The site on this target, subunit IIB of a bacterial PTS sugar transporter, is rich in charge. Glutamates, arginines and a lysine surround a few nonpolar residues on a helix and a neighbouring strand, so a binder has to make contacts that repay the cost of taking water away from charged groups. The binder here is a nanobody (VHH). All structures and binding outcomes below are computed, and none comes from an experiment.

Target sequence: MKFQAMCSSGLGSSFLVEMNIKQALENIGLTDFEVSHSDIGGATKNDADVFIVGRDLEDATKEFTPRIVLNSIIDKEELEEKLRAFLQENGQI

Starting nanobody: DVQLVESGGGVVQPGGSLRLSCVASGYPLSRAIVGWYRQAPGKEREKVAHILTADLTEYADSAKGRFTISRDESKNTVYLQMNSLRPEDTAAYYCRATDKLGPDDYWGQGTLVTVSS

Here is the predicted structure of the unmutated complex.
Amino acid sequence: MKFQAMCSSGLGSSFLVEMNIKQALENIGLTDFEVSHSDIGGATKNDADVFIVGRDLEDATKEFTPRIVLNSIIDKEELEEKLRAFLQENGQI
Amino acid sequence: DVQLVESGGGVVQPGGSLRLSCVASGYPLSRAIVGWYRQAPGKEREKVAHILTADLTEYADSAKGRFTISRDESKNTVYLQMNSLRPEDTAAYYCRATDKLGPDDYWGQGTLVTVSS
């Protein structure tokens, strides 16, 4: 299952979210995943199975579905909780 | 127009029980990760329990075995059953609803729980 973090700019933000996604998925116990990052200008709808974005990109990423929109990209607890809920409801865990 | 309203707080003796309720209006709680948080005087707000999906709940270590979070979707309500209460459980208890997929994040105004002999 492919997860992609997207950001408007700034290499640190998307890399941070990517690393946090990997850690959350390991904590959840998902065994078959890929995580990447991209800026919004270079992303396409087929790049991933699920997109993770910050609140600042909510309007710009409406067409990237399914997606998880974070209130705070540095809140690791928010991210893990949303990923766990998403994966449970989609039968992945 | 979204509102979360907590109720069920009060004064109880150590070893007692209380059931807190969080009723939402203008927002379906089935869309949310719903949690109970508490803040004791002079302390930071801390997570107590979450219900992430209909079948997935998580508890803080301090709540495990004593507290049970549950949901009644027909009433758009989440409960916290608190048993074996201790003086350390004295706090304001807050309901929080956070979108599972979106960015919305709502808090109630809190209900007071006092555990005192």
């Amino acid at each position: 299952m492919k997860f992609q973090a997207m950001c408007s700019s700034g290499l640190g933000s998307s890399f941070l979210v990517e690393m946090n996604i990997k850690q959350a998925l390991e904590n959840i116990g998902l065994t078959d995943f890929e995580v990447s990052h991209s800026d919004i200008g270079g992303a396409t709808k087929n790049d991933a199975d699920v997109f993770i974005v910050g609140r600042d990109l909510e309007d710009a990423t409406k067409e990237f579905t399914p997606r998880i929109v974070l209130n705070s990209i540095i809140d690791k607890e928010e991210l893990e909780e949303k990923l766990r809920a998403f994966l449970q409801e989609n039968g992945q865990i | 127009d979204v509102q979360l309203v907590e109720s069920g707080g009060g004064v109880v003796q150590p070893g007692g029980s209380l059931r807190l309720s969080c009723v939402a209006s203008g927002y379906p709680l089935s869309r949310a990760i719903v949690g109970w948080y508490r803040q004791a005087p002079g302390k930071e707000r801390e997570k107590v329990a979450h219900i992430l999906t209909a079948d997935l709940t998580e508890y803080a270590d301090s709540a495990k075995g004593r507290f049970t979070i549950s949901r009644d979707e027909s009433k758009n309500t989440v409960y916290l059953q608190m048993n074996s209460l201790r003086p350390e459980d004295t706090a304001a208890y807050y309901c929080r609803a956070t979108d599972k997929l979106g960015p919305d994040d709502y808090w109630g105004q809190g209900t007071l729980v006092t555990v005192s002999s």

Numbering runs sequentially along each chain and follows no antibody scheme. Each design is made from the best one so far, called the reference, and is compared with it.

## Design 1: E58S/D104E

Binding by the E58S/D104E variant is predicted to trail far behind that of the starting nanobody, which remains the reference. Binder E58 in CDR2 originally forms a salt bridge with target R84, and binder D104 in CDR3 forms one with target R55. The variant cannot be placed reliably on the target. Serine removes one charge and glutamate moves the other outward, and either could be responsible.

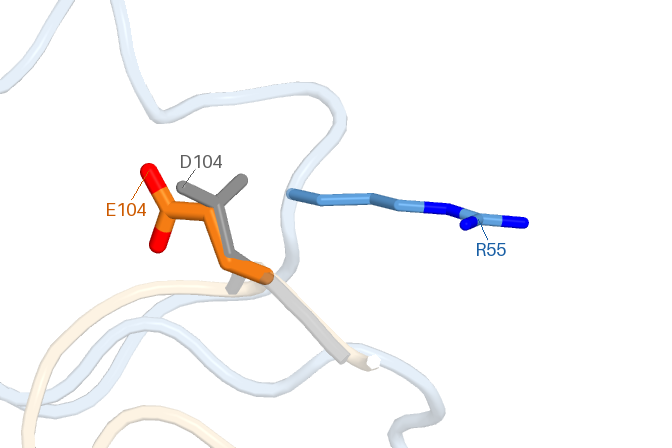
D104E beside target R55, with the old side chain gray, the new one orange and the target blue. Dashes in these pictures mark polar contacts in a single prediction; the text counts only contacts that most of the models share.

## Design 2: H50N

The predicted effect of H50N is improved target engagement, and this design becomes the reference. In CDR2, histidine both rests against target E81 and hydrogen-bonds to it, while the smaller asparagine keeps only the bond. Elsewhere, binder D104 loses its salt bridge to target R55, and binder E58 comes near the like charge of target E81. Neither shift looks helpful, so the contacts do not explain the gain.

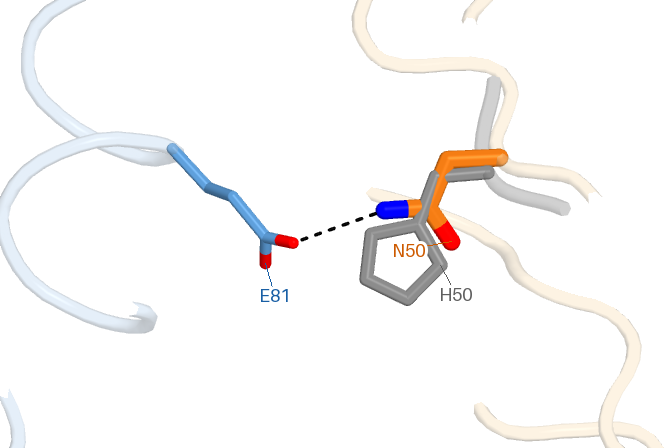
H50N beside target E81.

## Design 3: I33V

I33V seems to hurt predicted binding severely. Binder I33 in CDR1 lies against E81, K82 and A85 on the target helix, whereas valine only grazes E81. Being one carbon shorter, it probably cannot cover the alanine and the nonpolar stems of the charged residues.

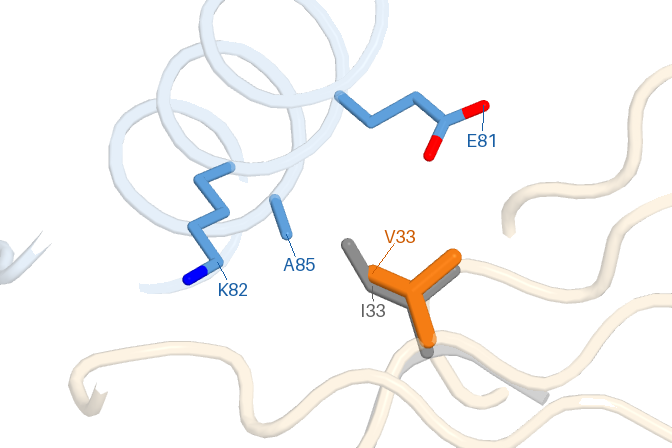
I33V with target E81, K82 and A85.

## Design 4: T53G

T53G is expected to leave the nanobody less able to bind than the reference. Binder T53 in CDR2 contacts target A85, Q88 and E89 and hydrogen-bonds to Q88, while glycine hardly reaches Q88. Binder K100 in CDR3 also shifts its packing from target E89 to A85. The loss of the threonine contacts is a plausible cost.

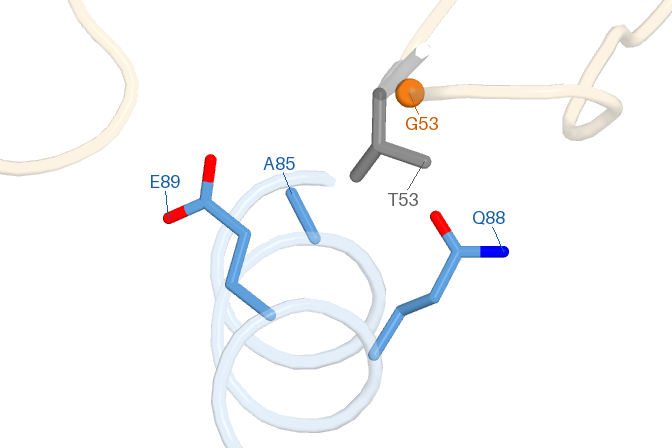
T53G with target A85, Q88 and E89.

## Design 5: I33H

Modelled binding by the I33H variant falls far below that of the reference. No dependable complex emerges to show what replaces the isoleucine contacts with target E81, K82 and A85. A flat, polar ring may fit poorly where an aliphatic side chain sits.

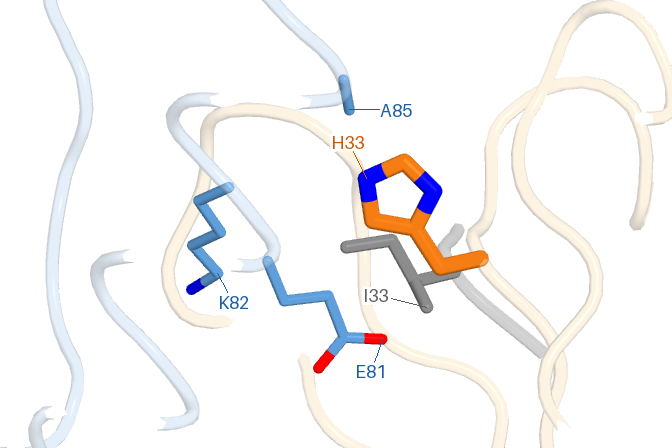
I33H with target E81, K82 and A85.

## Design 6: A54G

The computed effect of A54G is a large reduction in target engagement. Neither residue at this CDR2 position touches the target consistently, but binder I33 loses its contact with target A85. Glycine may loosen the loop and disturb nearby packing, although the contacts alone do not account for so large a drop.

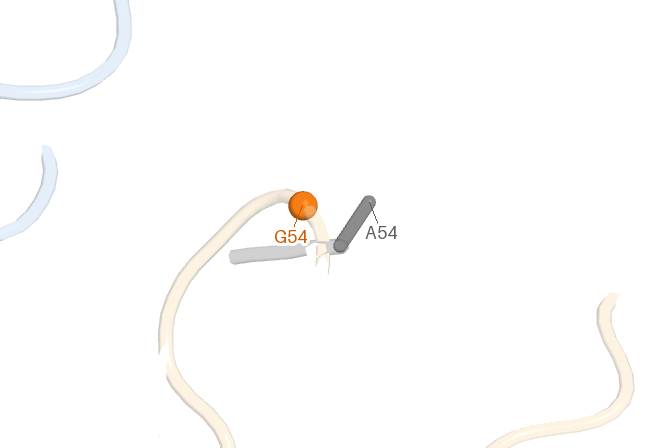
A54G, with no target residue near enough to be drawn.

## Design 7: L56N

L56N appears to do great harm to predicted binding. Binder L56 in CDR2 lies along target R84 and Q88, and asparagine merely brushes them. Leucine presumably covers the methylene groups of these long polar side chains in a way that an amide cannot.

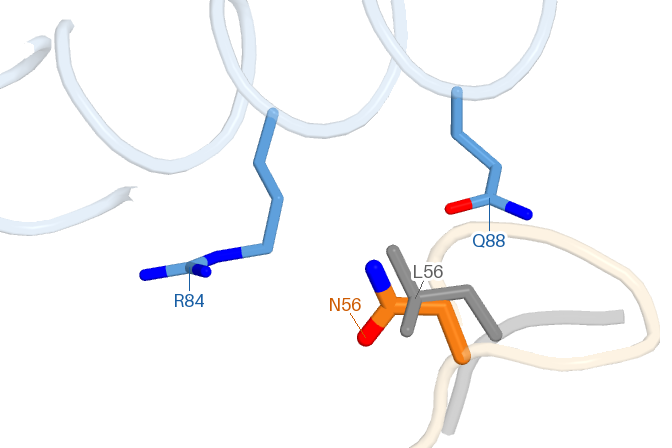
L56N with target R84 and Q88.

## Design 8: N50T

N50T is expected to leave the nanobody about as able to bind as the reference, which keeps N50. The asparagine hydrogen bond to target E81 gives way to a marginal contact from threonine. That bond therefore seems dispensable, and small size may matter more at this CDR2 position.

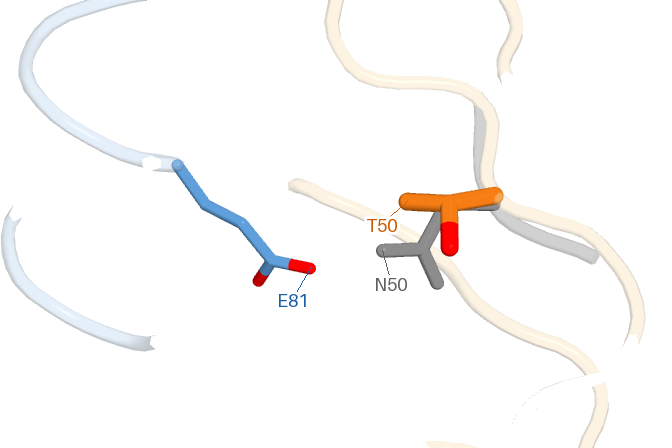
N50T beside target E81.

## Design 9: T53I

Predicted binding by the T53I variant lags far behind that of the reference, and its position on the target is uncertain. Isoleucine lacks the hydroxyl of threonine, which hydrogen-bonds to target Q88, and adds nonpolar bulk near target A85 and E89. Since glycine costs less, the bulk is probably part of the problem.

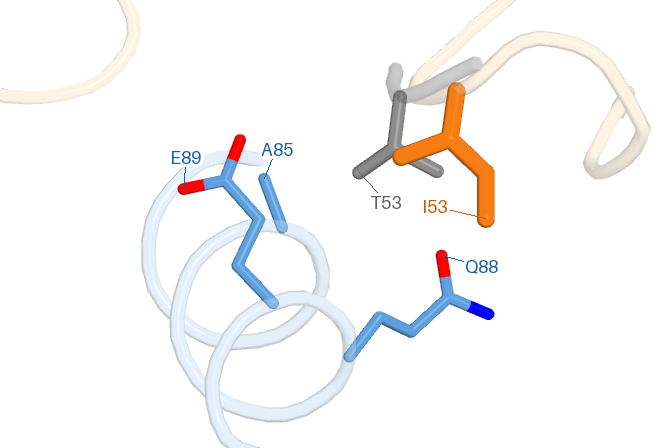
T53I with target A85, Q88 and E89.

## Design 10: T53G/L56N

With T53G/L56N, computed target engagement is greatly reduced, and no reliable binding geometry is found. In the reference, these two CDR2 residues together cover target R84, A85, Q88 and E89. Each replacement is unfavorable alone, and combining them brings no rescue.

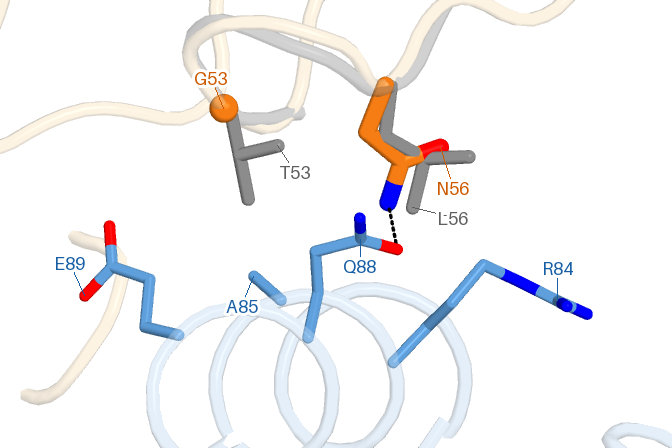
T53G/L56N with target R84, A85, Q88 and E89.

## Design 11: L101V/P103N

L101V/P103N seems to weaken predicted binding sharply. In the reference CDR3, L101 makes a backbone-to-backbone hydrogen bond with target V69, and P103 nestles against target R55, E58, V69 and N71. The variant has no trustworthy placement. Either a β-branched valine or the loss of the rigid proline could reshape the loop where it meets the target strand.

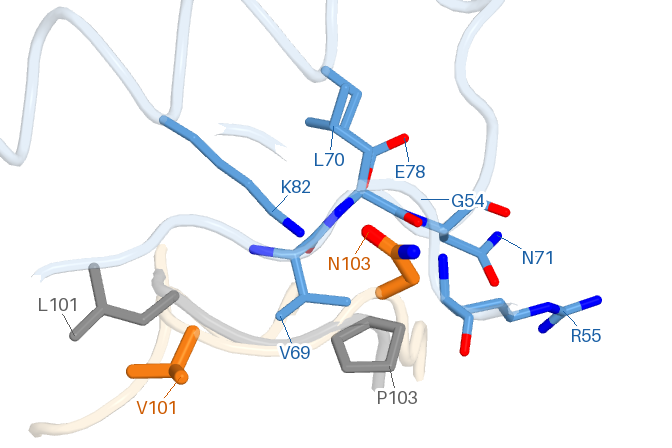
L101V/P103N laid onto the earlier design's pose, with target G54, R55, V69, L70, N71, E78 and K82.

## Design 12: T53S/G102E

T53S/G102E is predicted to leave the nanobody less able to bind. Serine retains only a faint contact with target Q88 and loses the hydrogen bond. In CDR3, E102 keeps the backbone hydrogen bond that glycine makes to target K82, but brings a negative charge near target E58. Binder K100 gains contact with target A85, and binder P103 gains a backbone hydrogen bond to target N71. Lost packing, repulsion or both may outweigh those gains.

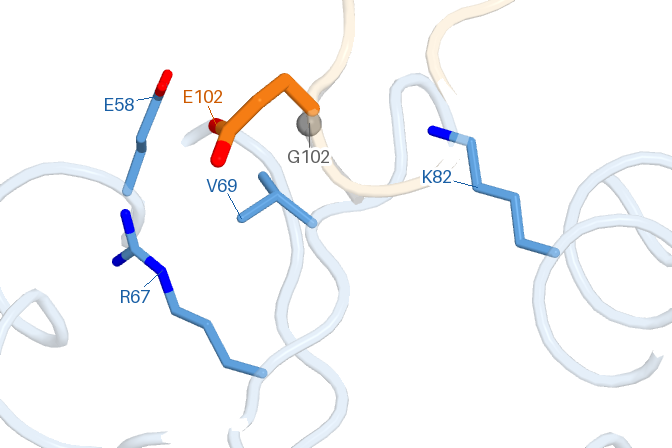
G102E with target E58, R67, V69 and K82.

## Design 13: T53G/D105S

Binding by the T53G/D105S variant is predicted to surpass that of the reference, and both replacements carry forward. As in design 4, glycine gives up the threonine contacts, and binder K100 moves its packing from target E89 to A85. Binder position 105 in CDR3 has no lasting target contact before or after, but its neighbour D104 regains the salt bridge to target R55.

Because T53G alone does worse against the same reference, the gain points to D105S, at least alongside G53. Removing an adjacent negative charge may let D104 settle against the arginine.

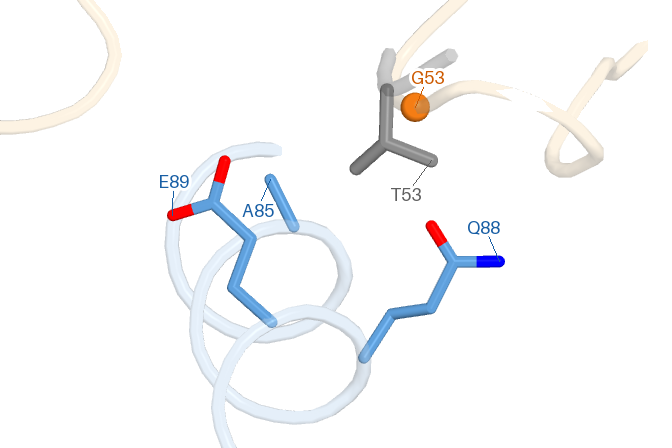
T53G with target A85, Q88 and E89.

## Design 14: G53N/G102L

The modelled effect of G53N/G102L is reduced engagement relative to the new reference. Where glycine scarcely meets the target, binder N53 contacts target A85, Q88 and E89, with hydrogen bonds to Q88 and the A85 backbone. Binder L102 adds contact with target V69 and keeps the backbone bond to target K82. However, binder I33 loses target A85, and binder D104 loses its bridge to target R55. These losses may outweigh the added contacts, though neither replacement can be singled out.

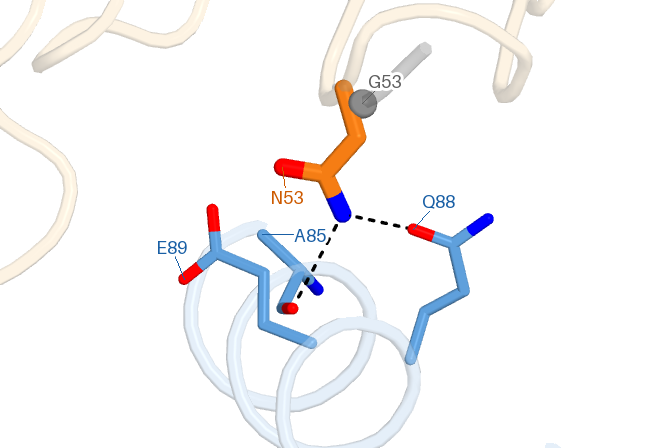
G53N with target A85, Q88 and E89.

## Design 15: I33N

I33N seems to hurt predicted binding badly, leaving no well-defined complex. Asparagine offers little nonpolar surface to target E81, K82 and A85. Taken with valine and histidine, it suggests that this spot needs both the reach and the hydrophobicity of isoleucine.

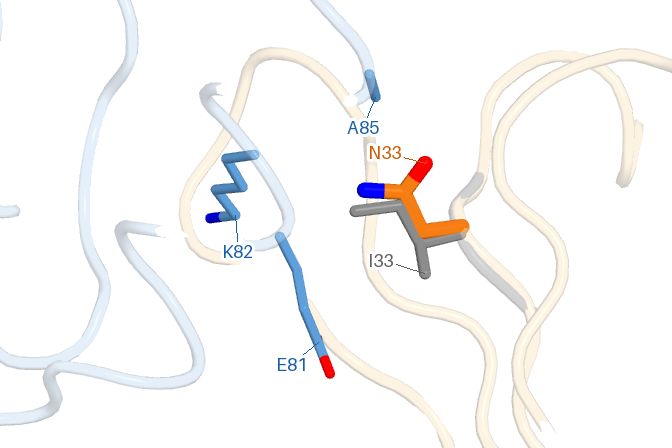
I33N laid onto the earlier design's pose, with target E81, K82 and A85.

## Design 16: L52N/D104Q

L52N/D104Q is expected to leave the nanobody far less able to bind, and its docking is unresolved. In the reference, binder L52 in CDR2 leans on target E81 and R84, while binder D104 pairs with target R55. The variant gives up a hydrophobic side chain and a charge together, so their shares of the loss are unknown.

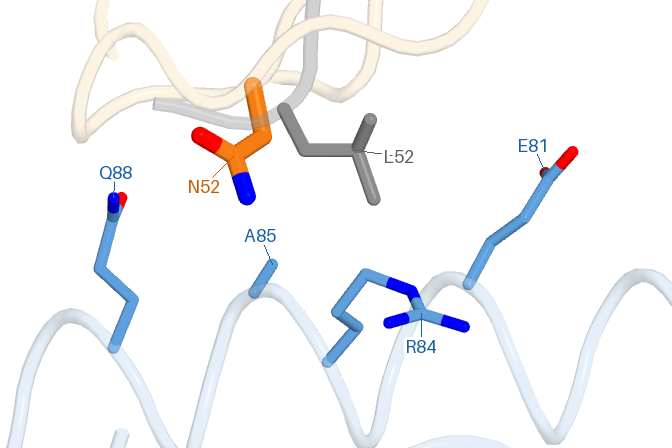
L52N laid onto the earlier design's pose, with target E81, R84, A85 and Q88.

## The resulting nanobody

The best overall is design 13, which carries H50N/T53G/D105S. Its predicted binding is far better than that of the starting nanobody, and confidence in its modelled interface is moderate.

Final sequence: DVQLVESGGGVVQPGGSLRLSCVASGYPLSRAIVGWYRQAPGKEREKVANILGADLTEYADSAKGRFTISRDESKNTVYLQMNSLRPEDTAAYYCRATDKLGPDSYWGQGTLVTVSS

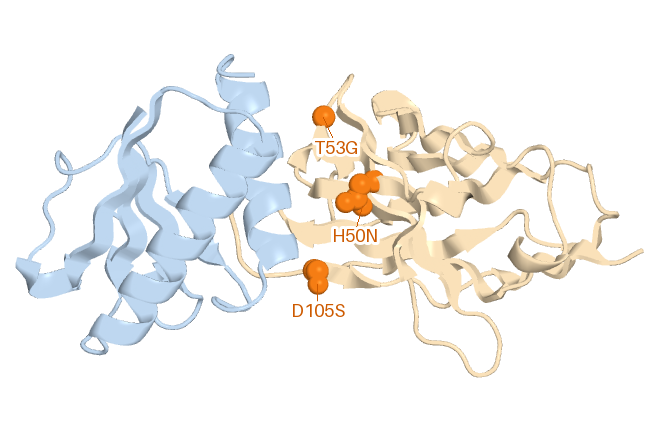
The whole final complex, with the target pale blue, the binder pale orange and the side chains that differ from the start as orange spheres.

## What this target wants

Despite the charge of the site, the predictions favor aliphatic side chains against the target helix. Binder I33, L52 and L56 together cover target E81, K82, R84, A85 and Q88, and single replacements support the roles of I33 and L56. Salt bridges surround this patch, joining binder K47 in the framework to target E77 and E81, binder E58 to target R84, and binder K100 to target E89. None of these charges is tested alone.

In CDR3, the favored arrangement has backbone hydrogen bonds from L101 to target V69 and from G102 to target K82, a proline at 103, and D104 paired with target R55. A neutral serine at binder position 105 is favored alongside G53, as is a small polar residue, asparagine or threonine, at position 50.

The predictions argue against a shorter or polar side chain at binder position 33, an amide at 56, isoleucine at 53 and glycine at 54. Less certainly, they disfavor an acid at binder position 102 near target E58, and new contacts that come at the expense of those made by binder I33 and D104.